# Substitutions in a minibinder against a bacterial ribbon-helix-helix protein

The target was a bacterial ribbon-helix-helix domain-containing protein.

Target sequence: MCEIYSGAEPELFELKTRSIRIDGVVTSVRLEAIFWQIIEEIAEDAELSVAVFLTRIYREVLARQGEVANFASLLRVACTTHLNQGQRLVLKPKMVVNAKSS

Starting binder sequence: SSEEEIEIFLKALRKALKEEYKEDPEGGKEFLAAIKEVAESMKDENFKKALQKFYEEIKEIIS

Co-folded model of the target and the binder:
Amino acid sequence: MCEIYSGAEPELFELKTRSIRIDGVVTSVRLEAIFWQIIEEIAEDAELSVAVFLTRIYREVLARQGEVANFASLLRVACTTHLNQGQRLVLKPKMVVNAKSS
Amino acid sequence: SSEEEIEIFLKALRKALKEEYKEDPEGGKEFLAAIKEVAESMKDENFKKALQKFYEEIKEIIS
Repeated sequence: MCEIYSGAEPELFELKTRSIRIDGVVTSVRLEAIFWQIIEEIAEDAELSVAVFLTRIYREVLARQGEVANFASLLRVACTTHLNQGQRLVLKPKMVVNAKSS
Repeated sequence: SSEEEIEIFLKALRKALKEEYKEDPEGGKEFLAAIKEVAESMKDENFKKALQKFYEEIKEIIS
């Protein structure tokens, strides 16, 4: 009986794969588009590339737990944490021309 | 709106968790437990309530 809302959401739920290099090892990460958008926002806020941001998370988990299992789901939790800290999800294009900060 | 954005996010999270549970039930349980821990450390009361409700709904489905 459940009817899942289907408006503009199909594009946000589409699985996207990115290949990234983490400590010399190429890792393929498959996440829904909405999570990639949030990851890009997190990296931008930290003034990091997505690749550097993902590498940092990977290294932190490896250091704490000795292994990294299910990296995609770990990233989904990281996105939840980001939103949980009061950050707004911004889904607008980066078409705004910023004046240089003084 | 922030409420609409939260609902879209939770729908995506629900879909991802259902897929995880089908392929790896133990991994799915760990994923859900991590979400519960995030909710418990919550600063935003509205999002906290939404995550807690999400946790309870999914726990019932995969238990």

All structures and outcomes described here were computed predictions, not experimental measurements.

## K11→Q and A12→L

The predicted outcome of K11→Q and A12→L for engagement of the target was a large loss. In the binder's first helix, K11 had formed a salt bridge with target E9 and rested against target F13, while A12 had fitted against target F13 and F35.

The mutant could not be placed reliably on the target, so its contacts were unknown. Glutamine removed a charge and leucine may have crowded the aromatic rings, but these effects could not be separated. The starting design remained the parent sequence, the best design so far and the basis for the next mutant.

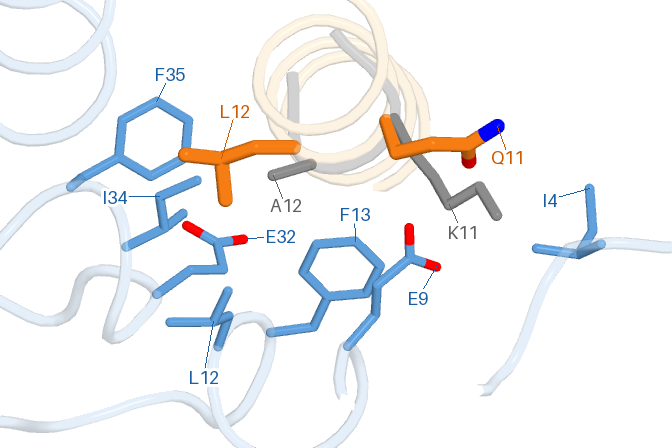
A12→L and K11→Q laid onto the earlier design's pose near target E9, F13 and F35, with old side chains gray, new ones orange and target residues blue. Dashes in these pictures mark polar contacts in a single prediction; a bond that most other predictions lack is treated as absent in the text.

## E5→V and K15→V

The mutant carrying E5→V and K15→V was predicted to be strongly destabilized in binding. In the first helix, E5 had made no persistent target contact, and K15 had only grazed target F13. No dependable binding arrangement emerged, and those sparse earlier contacts did not explain the loss. Valine's branched side chain is poorly suited to helices, which may have contributed. Neither substitution was kept.

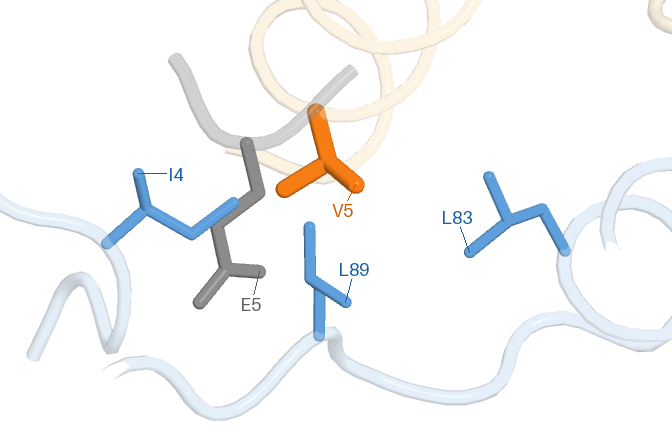
E5→V, shown with target I4, L83 and L89.

## I8→L

The modelled complex with the binder bearing I8→L was about as tight as with the parent sequence. I8, in the first helix, had lain against target E9 and F13. Leucine kept those contacts and also reached target L12, but this exchange between equally sized hydrophobic residues brought no evident benefit. I8 was retained.

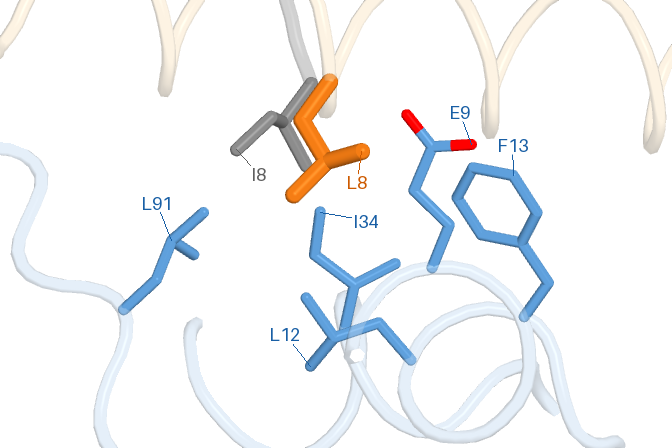
I8→L, shown with target E9, L12 and F13.

## A16→L and F31→Y

For A16→L with F31→Y, the computed outcome was a large loss of target engagement. A16 in the first helix had touched target R76, and F31 in the second had covered target S73, R76 and V77. Both substitutions added bulk near R76, so crowding was plausible, although the mutant's position was too uncertain to show it. The parent sequence stood.

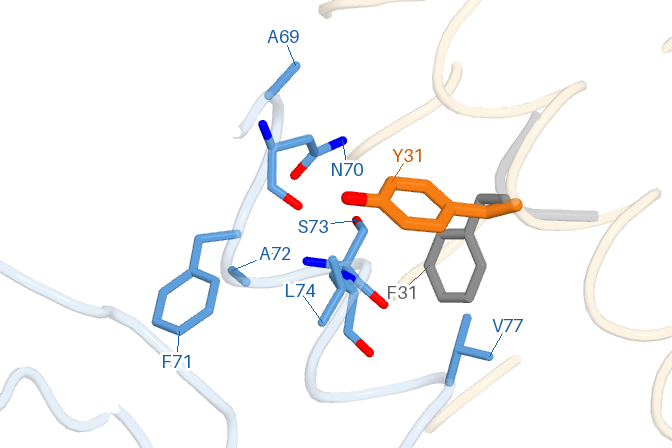
F31→Y laid onto the earlier design's pose, with target N70, S73 and V77.

## E7→R and E19→R

The paired change E7→R and E19→R was predicted to stabilize binding. Neither first-helix glutamate had held a steady contact with the target. R7 now formed a salt bridge with target E9, while R19 formed one with target E32 and lay against target L15. Binder K15 also settled onto target F13.

Placing long, positive side chains opposite acidic residues apparently outweighed the approach of R19 to the like charges of target R30 and R76. Neither arginine could be credited alone, and both entered the parent sequence.

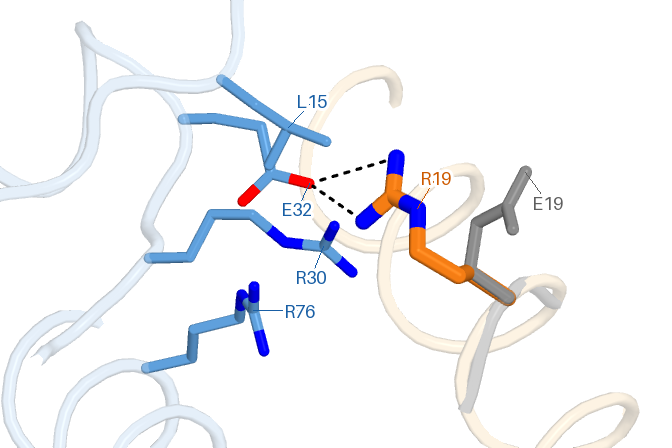
E19→R, with the old binder laid onto the new pose beside target L15, R30, E32 and R76.

## F9→M

The complex bearing F9→M was expected to be far looser than that of the parent sequence. From the first helix, F9 had occupied a largely hydrophobic pocket lined by target I34, F35, I38, C79, T80 and L83. Methionine stayed there but no longer reached I34 or C79, and binder E5 parted from target Y5.

New contacts from binder I8 to target L12 and I34, and from binder L13 to target R76, did not compensate. A flexible chain probably fitted this pocket less well than a flat ring. The substitution was discarded.

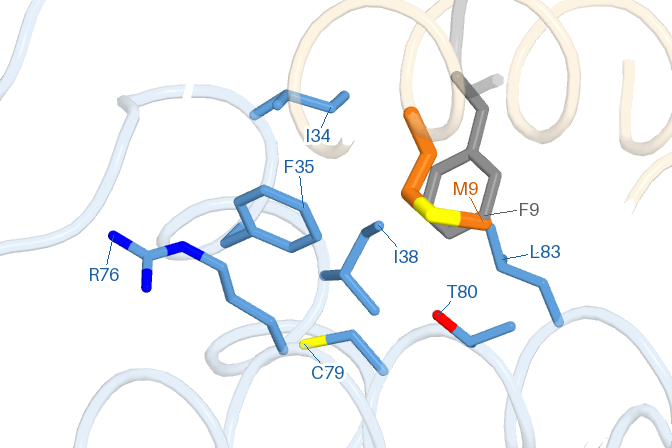
F9→M, shown with target I34, F35, I38, C79, T80 and L83.

## F9→H and E30→K

The predicted result of F9→H with E30→K was a large loss of engagement. F9 had filled the pocket around target F35 and L83, whereas E30, in the second helix, had lacked a lasting target contact. The mutant had no trustworthy bound structure, leaving it unclear whether the more polar ring, the charge reversal or their combination was responsible. Neither was carried forward.

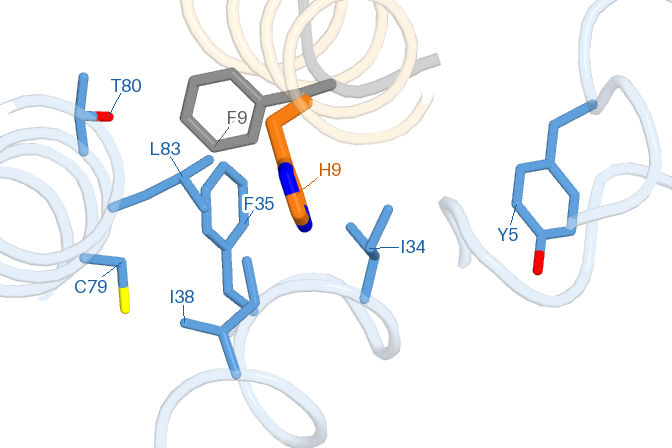
F9→H, shown with target F35, C79, T80 and L83.

## E30→N

The substitution E30→N was computed to be roughly neutral for binding. Like glutamate, asparagine at this second-helix position found no regular partner on the target. Binder E5 and I8 lost contact with target Y5 at little apparent cost. The parent sequence kept E30.

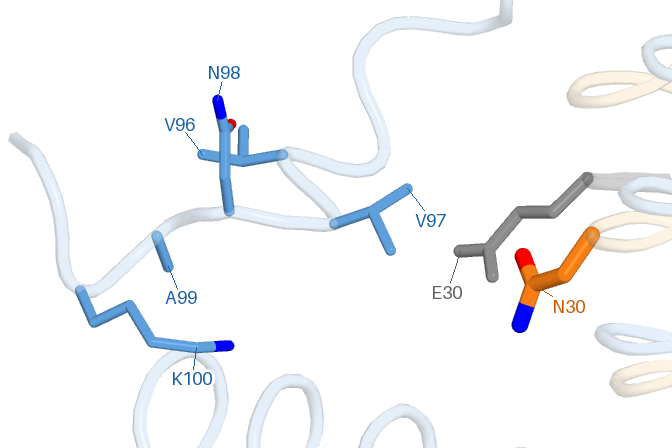
E30→N, shown with target V96 through K100.

## K11→M and A34→M

With K11→M and A34→M, the modelled complex was looser than with the parent sequence. M11 touched target Y5 and F13 but could not reproduce the lysine's salt bridge to target E9, and binder E5 and I8 lost their contacts with Y5. In the second helix, M34 met target V77 just as alanine had. The missing charge pair was a plausible cause, though not an isolated one, and both substitutions were dropped.

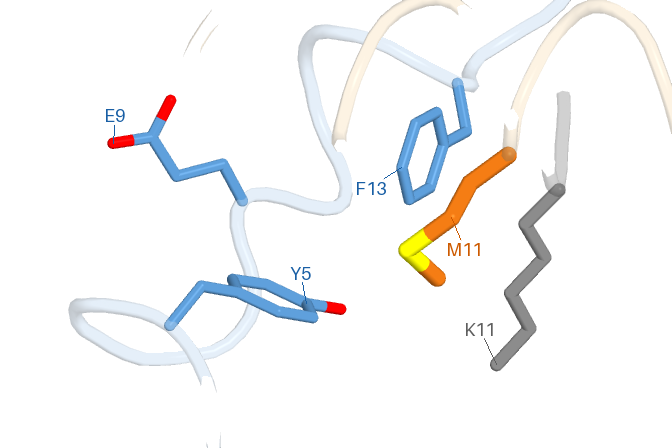
K11→M, shown with target Y5, E9 and F13.

## R7→P and E30→Y

The outcome of R7→P and E30→Y for target engagement was a predicted loss. Proline gave up the salt bridge from R7 to target E9 and made no steady contact in its place. Lacking a backbone amide hydrogen, it may also have disturbed the first helix. Y30, like E30, did not consistently reach the target. The contacts pointed toward position 7 without proving it responsible, and the parent sequence was unchanged.

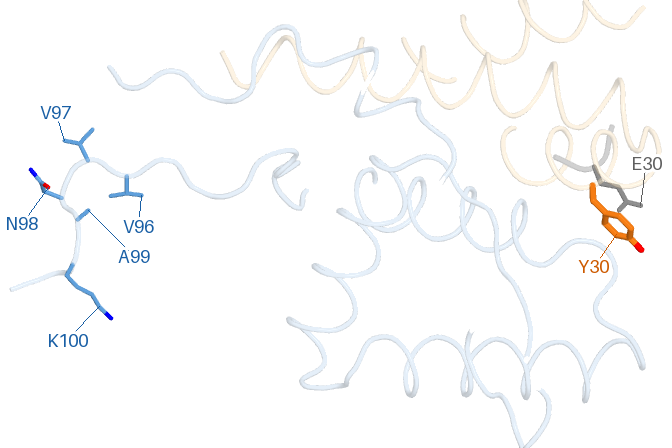
E30→Y, shown with target V96 through K100.

## F31→N and K43→M

The combination of F31→N and K43→M was predicted to destabilize binding. N31 touched and hydrogen-bonded to target S73 but lost the phenyl ring's packing against target R76 and V77. In a binder loop, K43 had only brushed target N84, whereas M43 made a backbone hydrogen bond to it.

Elsewhere, binder E20 gained a hydrogen bond to target S73 and a salt bridge to target R76, which binder L13 also reached. Binder F9 lost target I34, and binder A34 lost target V77. The added polar interactions seemed a poor exchange for hydrophobic packing, and the mutant was set aside.

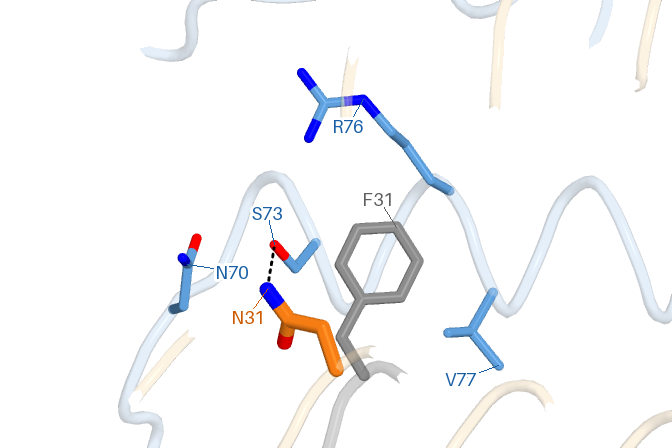
F31→N, shown with target N70, S73, R76 and V77.

## K15→I

The binder bearing K15→I was expected to form a tighter complex than the parent sequence. Both side chains lay against target F13 from the first helix, but isoleucine probably offered the ring a firmer nonpolar surface.

Binder R19 also gained a hydrogen bond to the backbone of target F13 and was no longer close to the positive charge of target R76. Contact with target I34 passed from binder F9 to A12. I15 joined the parent sequence.

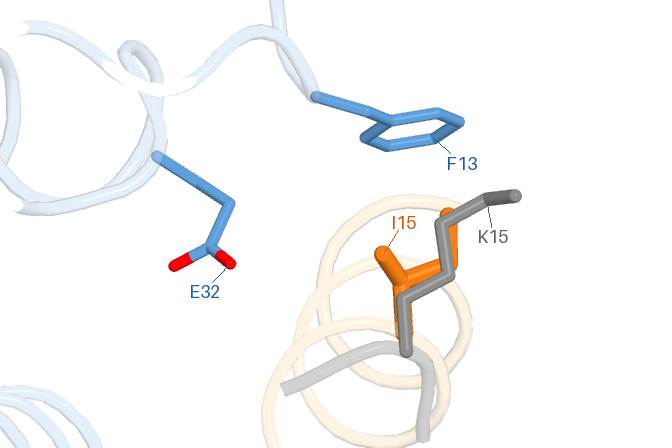
K15→I, shown with target F13 and E32.

## F31→Y

The computed outcome of F31→Y alone was a large loss of engagement. Tyrosine met target S73, R76 and V77 just as phenylalanine had, so the contacts did not explain the result. Its hydroxyl may have been costly to bury. This substitution might also have accounted for the earlier loss alongside A16→L, leaving that leucine's effect unresolved. F31 stayed.

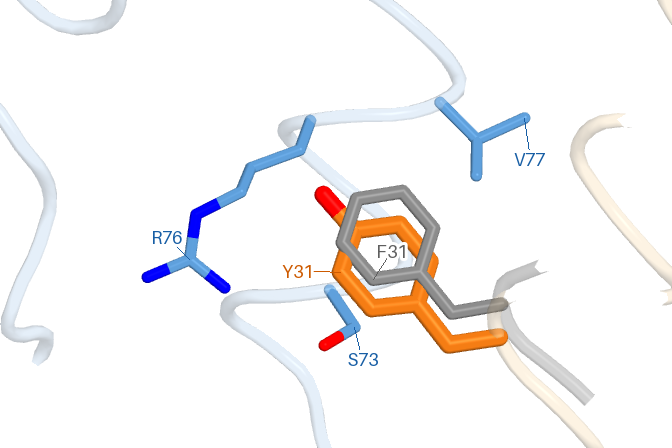
F31→Y, shown with target S73, R76 and V77.

## G27→S

The change G27→S was predicted to be essentially neutral for binding. Glycine and serine at this second-helix position each only skimmed target N70, and binder A12 lost contact with target I34 without a clear penalty. Serine was not adopted.

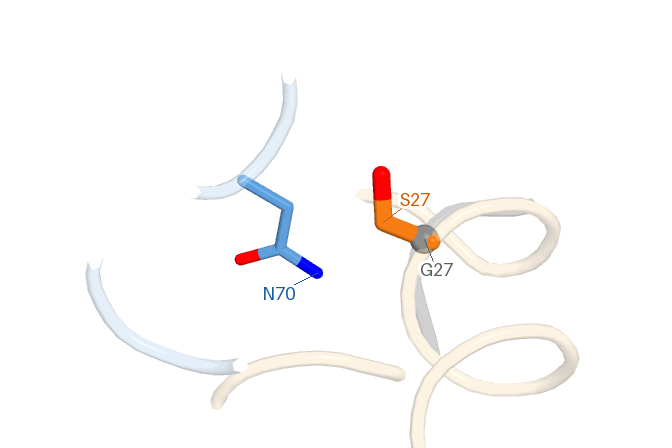
G27→S, shown with target N70.

## E20→K and A34→Q

The complex carrying E20→K and A34→Q was modelled as looser than that of the parent sequence. K20 in the first helix preserved a hydrogen bond to target N70, and Q34 in the second still touched target V77. Binder A12 lost target I34, but that had been tolerated with G27→S, so the contacts gave no clear explanation. Both substitutions were rejected.

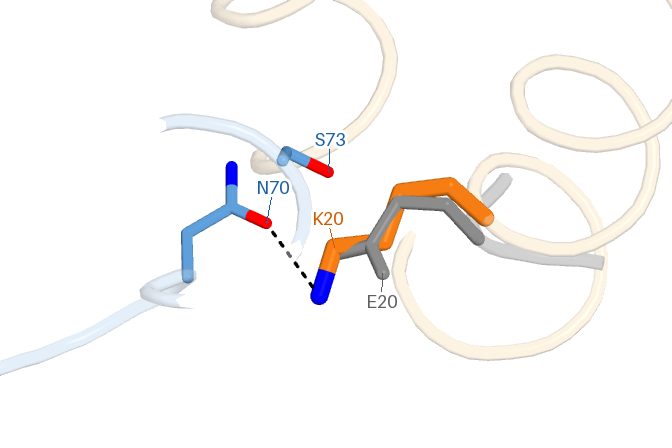
E20→K, shown with target N70 and S73.

## F9→H and K18→L

The predicted outcome of F9→H and K18→L for target engagement was an improvement. H9 kept the ring's contacts with target F35, C79, T80 and L83, gave up I38 and added a hydrogen bond to T80. Further along the first helix, neither K18 nor L18 held a steady target contact. Binder R19 lost its hydrogen bond to the backbone of target F13.

Histidine may have suited the pocket by combining a flat ring with a polar group, and leucine may have steadied the helix, but neither was tested alone. Since F9→H had fared far worse alongside E30→K in an earlier parent sequence, the accompanying residues evidently mattered. Both substitutions were kept.

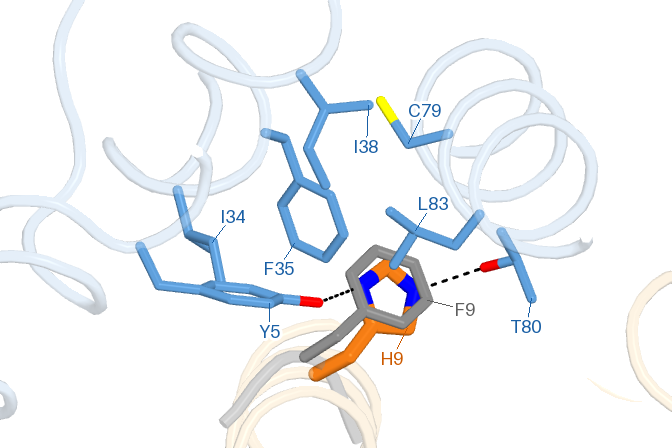
F9→H, shown with target F35, I38, C79, T80 and L83.

## E7→R, F9→H, K15→I, K18→L and E19→R together

The best design carried these five substitutions. It was predicted to bind far better than the starting design, and its interface was modelled with confidence.

Final binder sequence: SSEEEIRIHLKALRIALLREYKEDPEGGKEFLAAIKEVAESMKDENFKKALQKFYEEIKEIIS

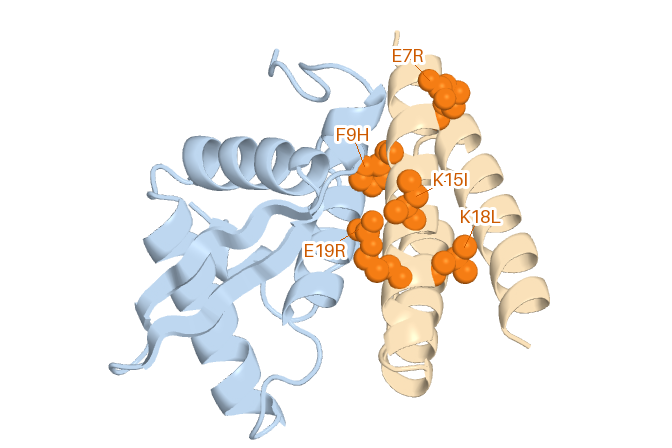
The whole final complex, with the target pale blue, the binder pale orange and side chains that differ from the start as orange spheres.

The predictions favored an interface built around rings at binder positions 9 and 31. Position 9 occupied the pocket around target F35, C79, T80 and L83, accepting phenylalanine or, in the final background with L18, histidine. Position 31 did best with phenylalanine against target S73, R76 and V77.

Around target F13, the favored binder residues were nonpolar: isoleucine or leucine at 8, isoleucine at 15 and the original alanine at 12. Positive side chains complemented the nearby acids, with binder R7 and K11 facing target E9 and binder R19 facing target E32. Binder L13, I35, M42, F47 and L51 supplied further packing but were never varied, while the single substitutions at 27 and 30 offered no gain.

The predictions argued most directly against methionine at 9 and tyrosine at 31. More tentatively, because the evidence came from paired substitutions, they disfavored removing the positive charges at 7 and 11, enlarging the alanines at 12, 16 and 34, reversing the charges at 20 and 30, placing asparagine at 31, or introducing proline or valines into the first helix.